Nanobody substitutions against a helical patch of a DUF1330 protein

The surface covered by this nanobody was a mostly helical patch on a DUF1330 domain-containing protein from Bacteroidota, with methionines and other nonpolar side chains lying among lysines and glutamates. Every statement about binding here rests on computed structures and outcomes, not on experiments.

Target sequence: MAITLMVSIKVEDFAKWKAAFDAAASMREKMGIKILGIFQEVVDERSVSLISEYPSLEVAKAILASPEWEAAQQKAGVIGGFQVTYFNKVQ

Starting nanobody: QVQLVESGGGLVQAGGSLRLSCAASGITDSTFVIGWYRQAPGKERELVAGIVVSADVGYYADSVKGRFTISRDNAKNTVYLQMNSLKPEDTAVYYCAALRLGPVFYEYWGQGTQVTVSS

Here is the predicted structure of the unmutated complex.
């Protein structure tokens, strides 16, 4: 059952992060990940939140807990703010 | 060096079943997903099913949920796709792929196996 989640991060440079994020689009598609929205905080453009759909809660947790995922985030310039919230879709 | 060889494709009547096999060699600890993708004539390659190797957890495209099952035999380094209740829409070349996450992303693909579902 697909799961919706929000990931909030701080990036060192938005343009660098966005380029790396866009370069991974094919890989996300092959893992069944859908991006529903990408948001910047109104004042600090380096504070980024993503709303995504993953194939299941179990898959999402496996991906987000992996050292490989963390290494990719660090290479993209993620420097903090790692918060993940899992949602049930109400409407 | 990762090598993937698909087998098990063929011609089958609608409502029938097939089991595809992906024999993988050279798989390392850094391989994150092994999956099945398909390409019908004139269409782009699309996800069918994948398995997250470290968690041994499968996931599926909506179009195949409840009909297809992905599984893995670690001893034989083989990933299977059991396809039940086949429909003509499932006709495609099916490819096995291994995806590696990390500082550098890699994709490794097999040669494909044809599945044809006649009505």
């Amino acid at each position: 059952m697909a799961i919706t989640l929000m990931v909030s991060i701080k990036v060192e440079d938005f343009a660098k992060w966005k380029a790396a994020f866009d370069a991974a689009a094919s890989m996300r598609e092959k893992m069944g990940i859908k991006i529903l929205g990408i948001f910047q905080e109104v004042v600090d453009e380096r504070s980024v939140s993503l709303i995504s759909e993953y194939p299941s809660l179990e898959v999402a947790k496996a991906i987000l807990a992996s050292p490989e995922w963390e290494a990719a985030q660090q290479k993209a310039g993620v420097i903090g703010g790692f918060q993940v919230t899992y949602f049930n879709k109400v409407q | 060096q990762v090598q993937l060889v698909e087998s098990g494709g063929g011609l089958v009547q609608a409502g029938g079943s097939l089991r595809l096999s992906c024999a993988a060699s050279g798989i390392t600890d850094s391989t994150f997903v092994i999956g099945w993708y398909r390409q019908a004539p004139g269409k782009e390659r699309e996800l069918v099913a994948g398995i997250v190797v470290s968690a041994d957890v499968g996931y599926y495209a909506d179009s195949v949920k409840g009909r297809f099952t992905i599984s893995r035999d670690n001893a034989k380094n083989t990933v299977y796709l059991q396809m039940n209740s086949l429909k003509p829409e499932d006709t495609a070349v099916y490819y096995c792929a291994a995806l590696r996450l990390g500082p550098v992303f890699y994709e490794y693909w097999g040669q494909g196996t044809q599945v044809t579902v006649s009505s």

Residues are numbered sequentially along each chain, without an antibody numbering scheme. At the start, the binder's CDR3 lay across target A24, M27, K30, M31, E68, A71 and A72. CDR1 reached target M31, I63 and S66, while CDR2 covered P55, E58 and V59. Binder Y37, L99, E107 and W109 gathered around target K30. Each round made substitutions in the current lead, meaning the best design so far, and was compared with it.

Round 1 made L101F/F105N/E107D in CDR3, and the predicted grip on the target tightened. L101 had touched target M27, M31 and E68; the larger phenylalanine kept these and reached I63 and W69, plausibly filling a nonpolar hollow. N105 retained target M27 but gave up A24 and A72, and D107 preserved the salt bridge to K30. Binder V33 lost target M31, and binder Y59 lost its hydrogen bond to the K30 backbone. The trio became the current lead, though this round could not divide the credit.

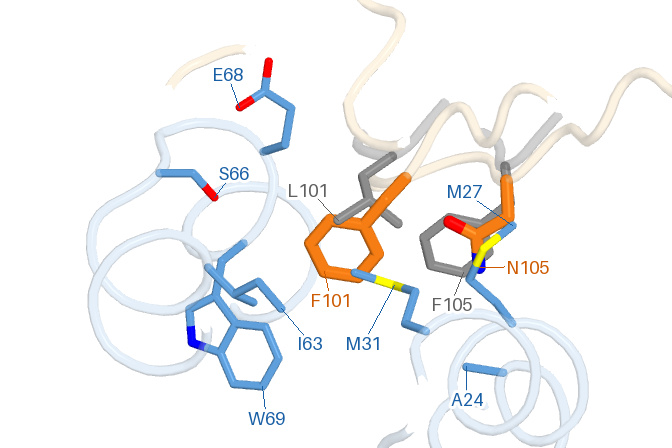
L101F and F105N near target M27, M31, I63 and W69, with old side chains gray, new ones orange and target residues blue. In every panel, a dashed line is a polar contact in that particular model; the text follows the consensus of the predictions, so the two can differ.

For F32I/Y59S/L99I in round 2, the computed verdict was strongly unfavorable. In CDR1, I32 kept target M31 but traded I63 and S66 for E68. In CDR2, the small serine only grazed target P55 and V59, which the tyrosine had covered along with M31. I99 added target M31, but the pose shifted and binder F101 lost that residue. Removing two aromatic rings may have unsettled the fit, and the set was dropped.

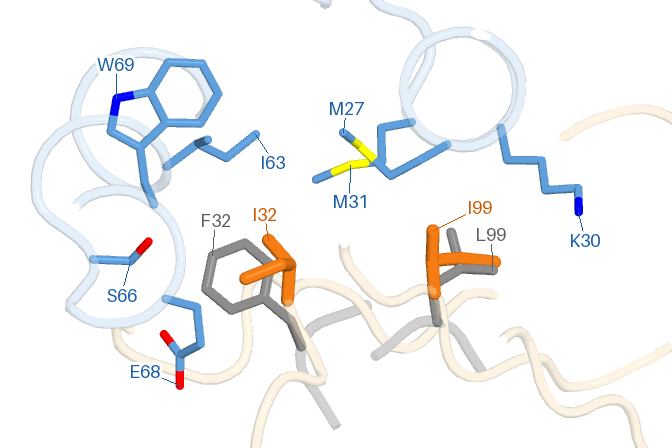
F32I and L99I beside target M27, K30, M31, I63 and E68.

Round 3, Y59K/P103A/Y106R: predicted binding deteriorated sharply against the current lead. No reliable pose emerged, so only the old contacts could be read. Binder Y59 had rested on target M31, P55 and V59, an unpromising place for a charge. P103 had lain against target A71, A72 and K75, with a backbone hydrogen bond to K75, while Y106 only brushed M27. Any of the three could have contributed, and none was kept.

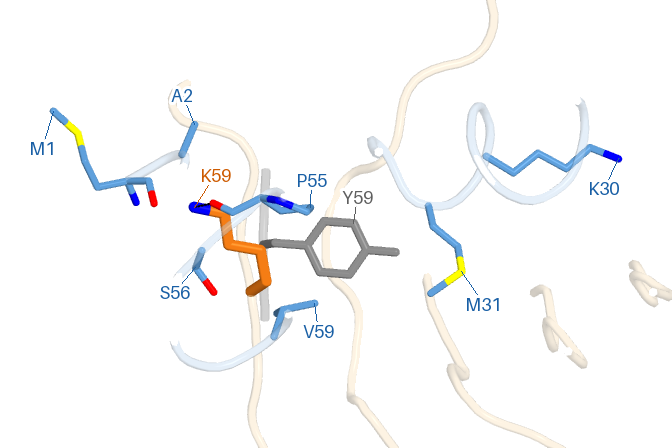
Y59K with target K30, M31, P55 and V59.

Round 4 tried F32W, which left modelled binding about where it was. The phenylalanine had touched target M31, I63 and S66, whereas tryptophan found no consistent contact. That suggested this CDR1 packing contributed little, and the lead kept F32.

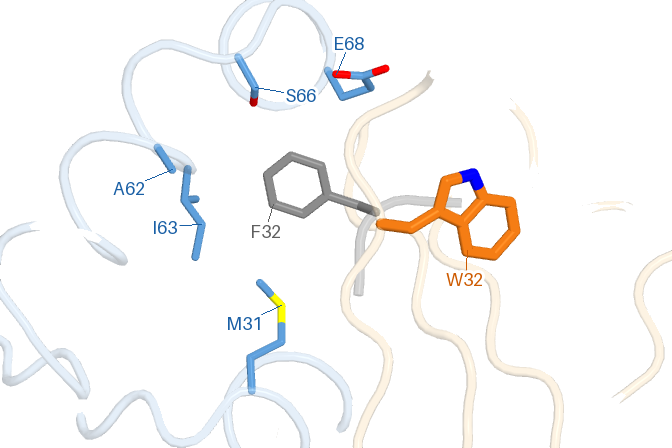
F32W near target M31, I63 and S66.

With F101N/G102E/P103L in round 5, the predicted grip loosened greatly. Polar N101 only skimmed target E68, abandoning the phenylalanine's contacts with M27, M31, I63 and W69. G102 had been just within reach of target E68 and A72, and E102 found no lasting partner. L103 retained only target K75. The loss of nonpolar packing and a change in loop shape were both plausible causes, and the set was discarded.

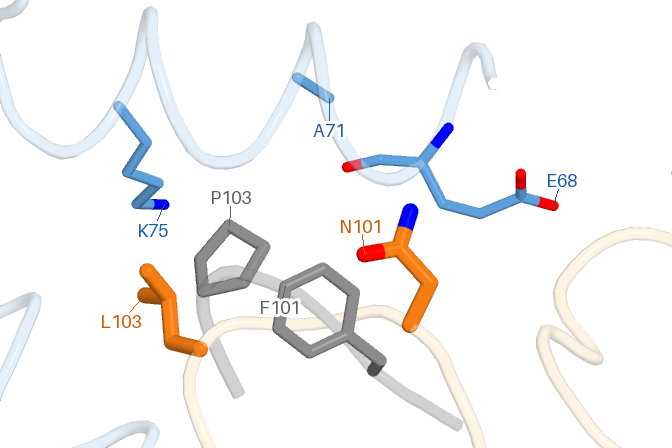
F101N and P103L near target E68, A71 and K75, with the old binder laid onto the new pose.

Round 6 made S54R in CDR2, and the computed verdict was favorable. Serine had no stable contact, but the long, positive arginine formed a salt bridge with target E68. As this was the only substitution, the new charge pair was the likely source of the gain. R54 joined the current lead.

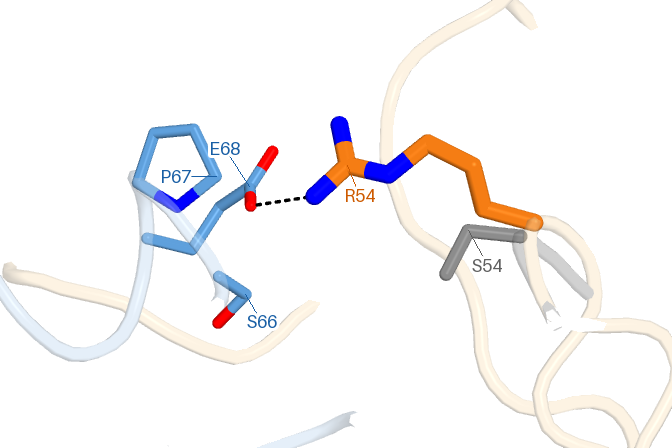
S54R alongside target S66, P67 and E68.

Round 7, R54W/L99N/D107G: predicted binding fell far below the current lead, with no trustworthy pose. The substitutions removed the charges that paired with target E68 and K30, and put a polar amide where leucine had lain against M27 and K30. Their separate costs could not be told apart, and all were dropped.

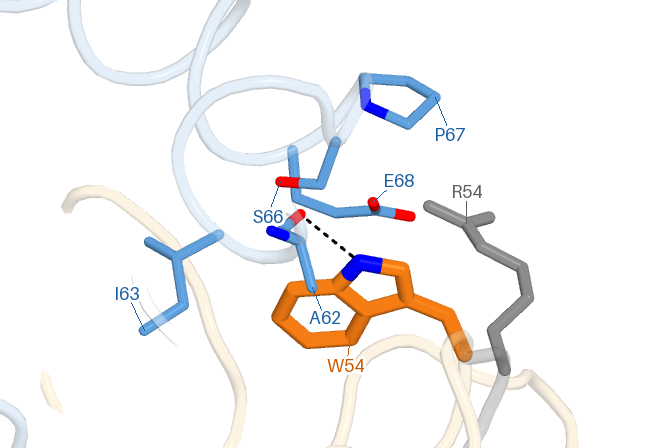
R54W near target I63, S66, P67 and E68.

Round 8 tested T28I in CDR1, which made no real difference to modelled binding. Neither side chain engaged the target consistently. Elsewhere, binder F32 and V33 gained contacts while F101 lost target I63 and P103 lost A72, changes that may have cancelled out. T28 stayed.

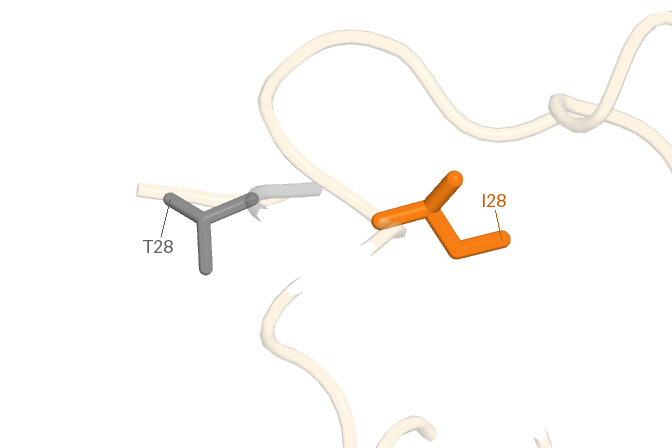
T28I, with the old binder laid onto the new pose and no target residue close enough to draw.

With F32P in round 9, the predicted grip tightened. In the lead carrying R54, F32 no longer had a steady hold on the target, whereas proline settled against target E68. Its ring restricts the backbone and may also have steadied CDR1. Since tryptophan had brought no gain here, shape seemed to matter more than bulk. P32 was carried forward.

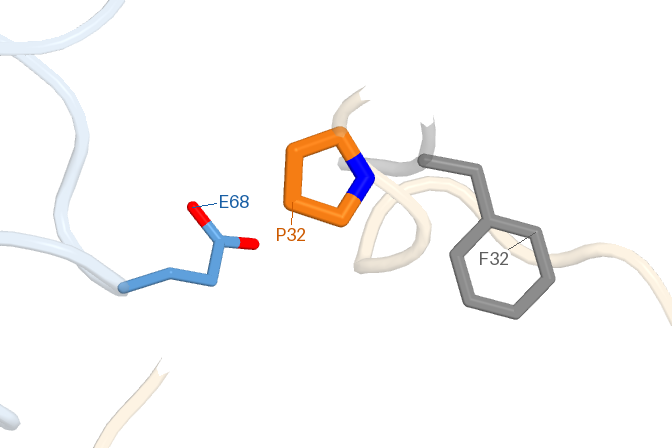
F32P next to target E68.

For V33I in round 10, the computed verdict was neutral. This CDR1 valine had only grazed target M31, and the slightly longer isoleucine packed against it. The added contact was apparently too modest to matter, so the lead kept V33.

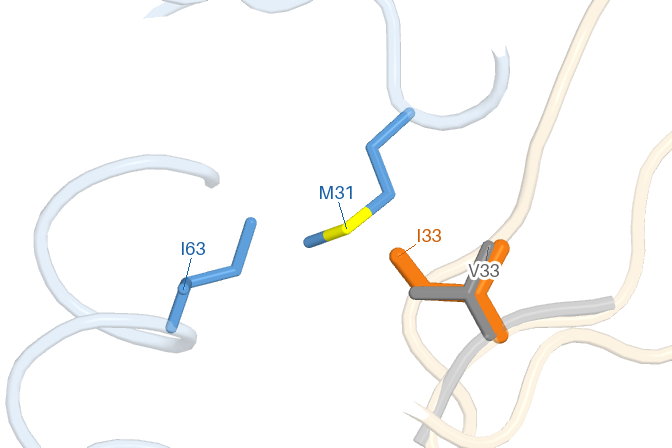
V33I near target M31 and I63.

Round 11, S30R/Y59H/D107F: predicted binding was far worse than the current lead's, and no dependable pose was found. Binder S30 had been at the fringe of target E68, and binder Y59 had covered target P55 and V59. Histidine offered a smaller, more polar ring, while F107 could not replace the salt bridge to target K30. Either loss might have mattered, and an effect of R30 could not be excluded. None was kept.

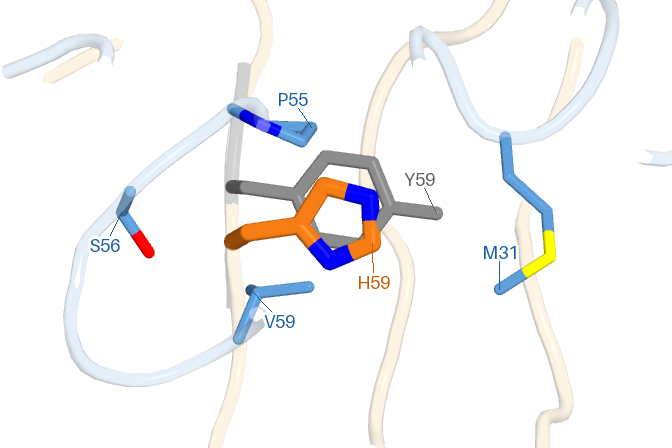
Y59H with target M31, P55 and V59.

Round 12 tried Y106L in CDR3, which impaired modelled binding. Both residues made only glancing contact with target M27, so the contacts did not explain the drop. The tyrosine may have supported the loop's own shape, and it was retained.

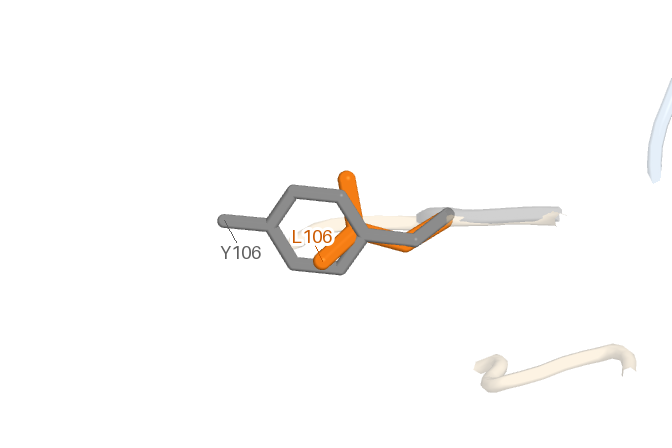
Y106L, with no target residue near enough to be drawn.

With F101L in round 13, the predicted grip loosened greatly. Leucine held only target W69, losing M27, M31, I63 and E68. Binder P32 also came off target E68, and P103 off A72. This lone reversal showed how much the lead depended on F101, and suggested that it had helped in round 1. The phenylalanine stayed.

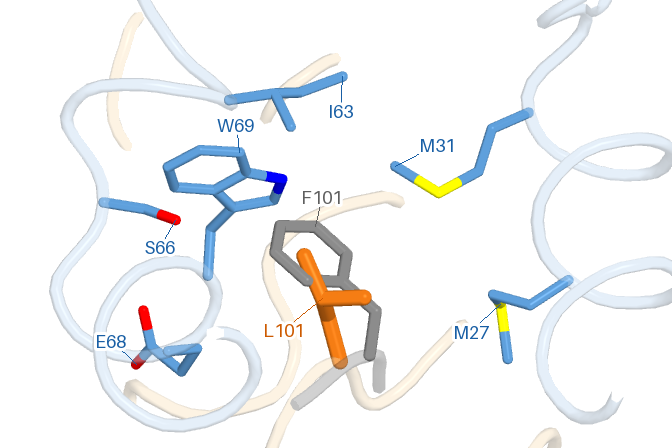
F101L among target M27, M31, I63, E68 and W69.

For P32F/R54S/Y106L in round 14, the computed verdict was strongly unfavorable. F32 regained target M31, I63 and S66, but binder F101 lost M31 and I63, hinting that the rings competed for that surface. S54 gave up the arginine's salt bridge to target E68 and its packing on P67, while L106 again only brushed M27. The set undid two earlier gains and repeated a substitution that had hurt alone. It was dropped.

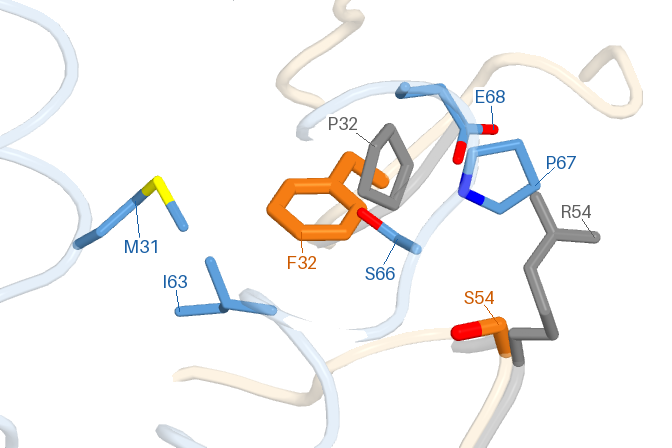
P32F and R54S near target M31, I63, S66, P67 and E68.

Round 15, F101W: predicted binding deteriorated sharply against the current lead. Tryptophan touched the same target residues as phenylalanine, but binder P32 lost target E68, P103 lost A72, and D107 no longer packed against K30. The bulkier ring probably nudged its neighbors out of place. With leucine also faring badly, the site appeared to need a close match in size and shape, and F101 remained.

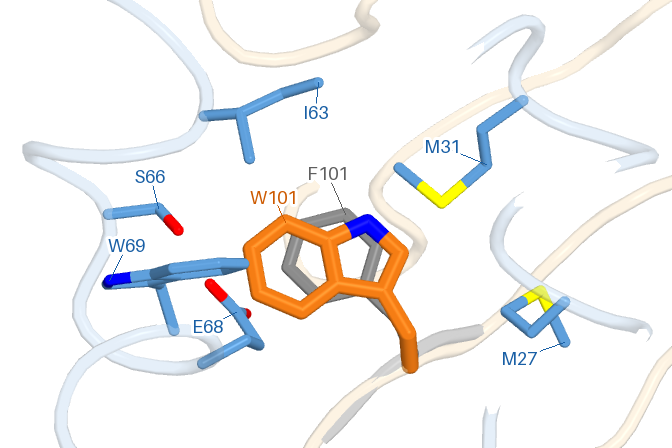
F101W among target M27, M31, I63, E68 and W69.

Round 16 combined V33I/R100L/V104F, which improved modelled binding. I33 again packed against target M31. In CDR3, F104 lay against target K75, which valine had scarcely reached; a lysine's long hydrocarbon stem can suit an aromatic ring. L100, like the arginine, only skimmed target M27, though it removed a positive charge from a loop facing target lysines. Because V33I alone had been neutral, the gain probably involved one or both CDR3 substitutions. All three were kept.

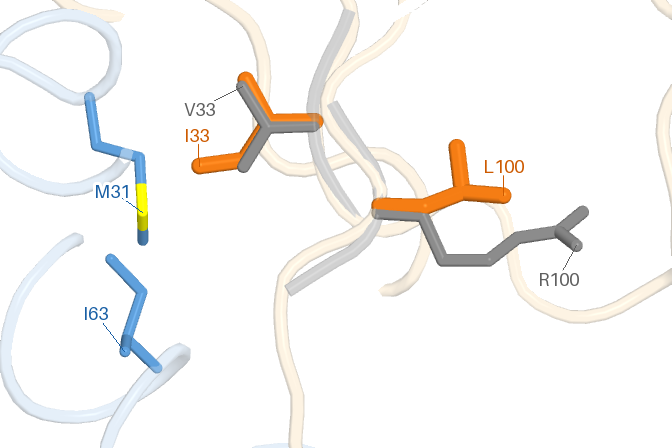
V33I and R100L, with target M31 and I63 drawn.

That design was the best overall, carrying F32P/V33I/S54R/R100L/L101F/V104F/F105N/E107D. It was predicted to bind far better than the starting nanobody, with a confidently modelled interface.

Final nanobody: QVQLVESGGGLVQAGGSLRLSCAASGITDSTPIIGWYRQAPGKERELVAGIVVRADVGYYADSVKGRFTISRDNAKNTVYLQMNSLKPEDTAVYYCAALLFGPFNYDYWGQGTQVTVSS

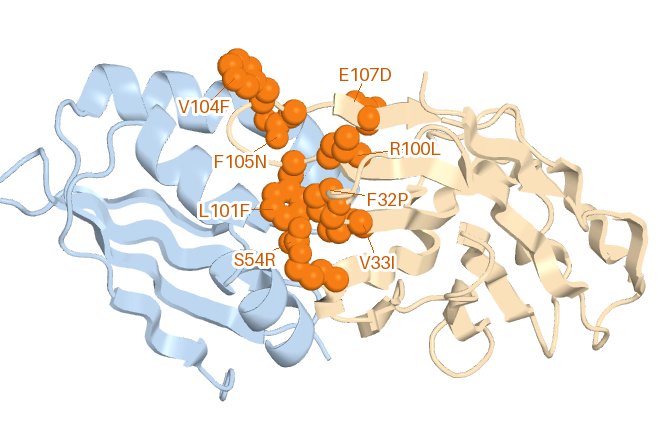
The whole final complex, with the target pale blue, the binder pale orange and side chains that differ from the start as orange spheres.

Overall, the predictions favored phenylalanine at binder position 101, fitted among target M27, M31, I63, E68 and W69. They also favored arginine at 54 to pair with target E68, a compact proline at 32 beside that same glutamate, and keeping tyrosine at 106 despite its scant contact.

Other preferences were less certain because they came from combined substitutions. The best-ranked designs kept an acidic residue at binder 107 for target K30, leucine at 99 against M27 and K30, tyrosine at 59 over P55 and V59, and proline at 103 along A71, A72 and K75. A phenylalanine at 104 against target K75 may have added to this. Framework Y37 and W109 also met target K30 but were never varied.

The predictions argued against shrinking or enlarging binder F101, and against sets that removed the salt bridges or put small or polar residues on the nonpolar patches. Extra bulk at binder 28, 32 or 33 brought no computed gain on its own.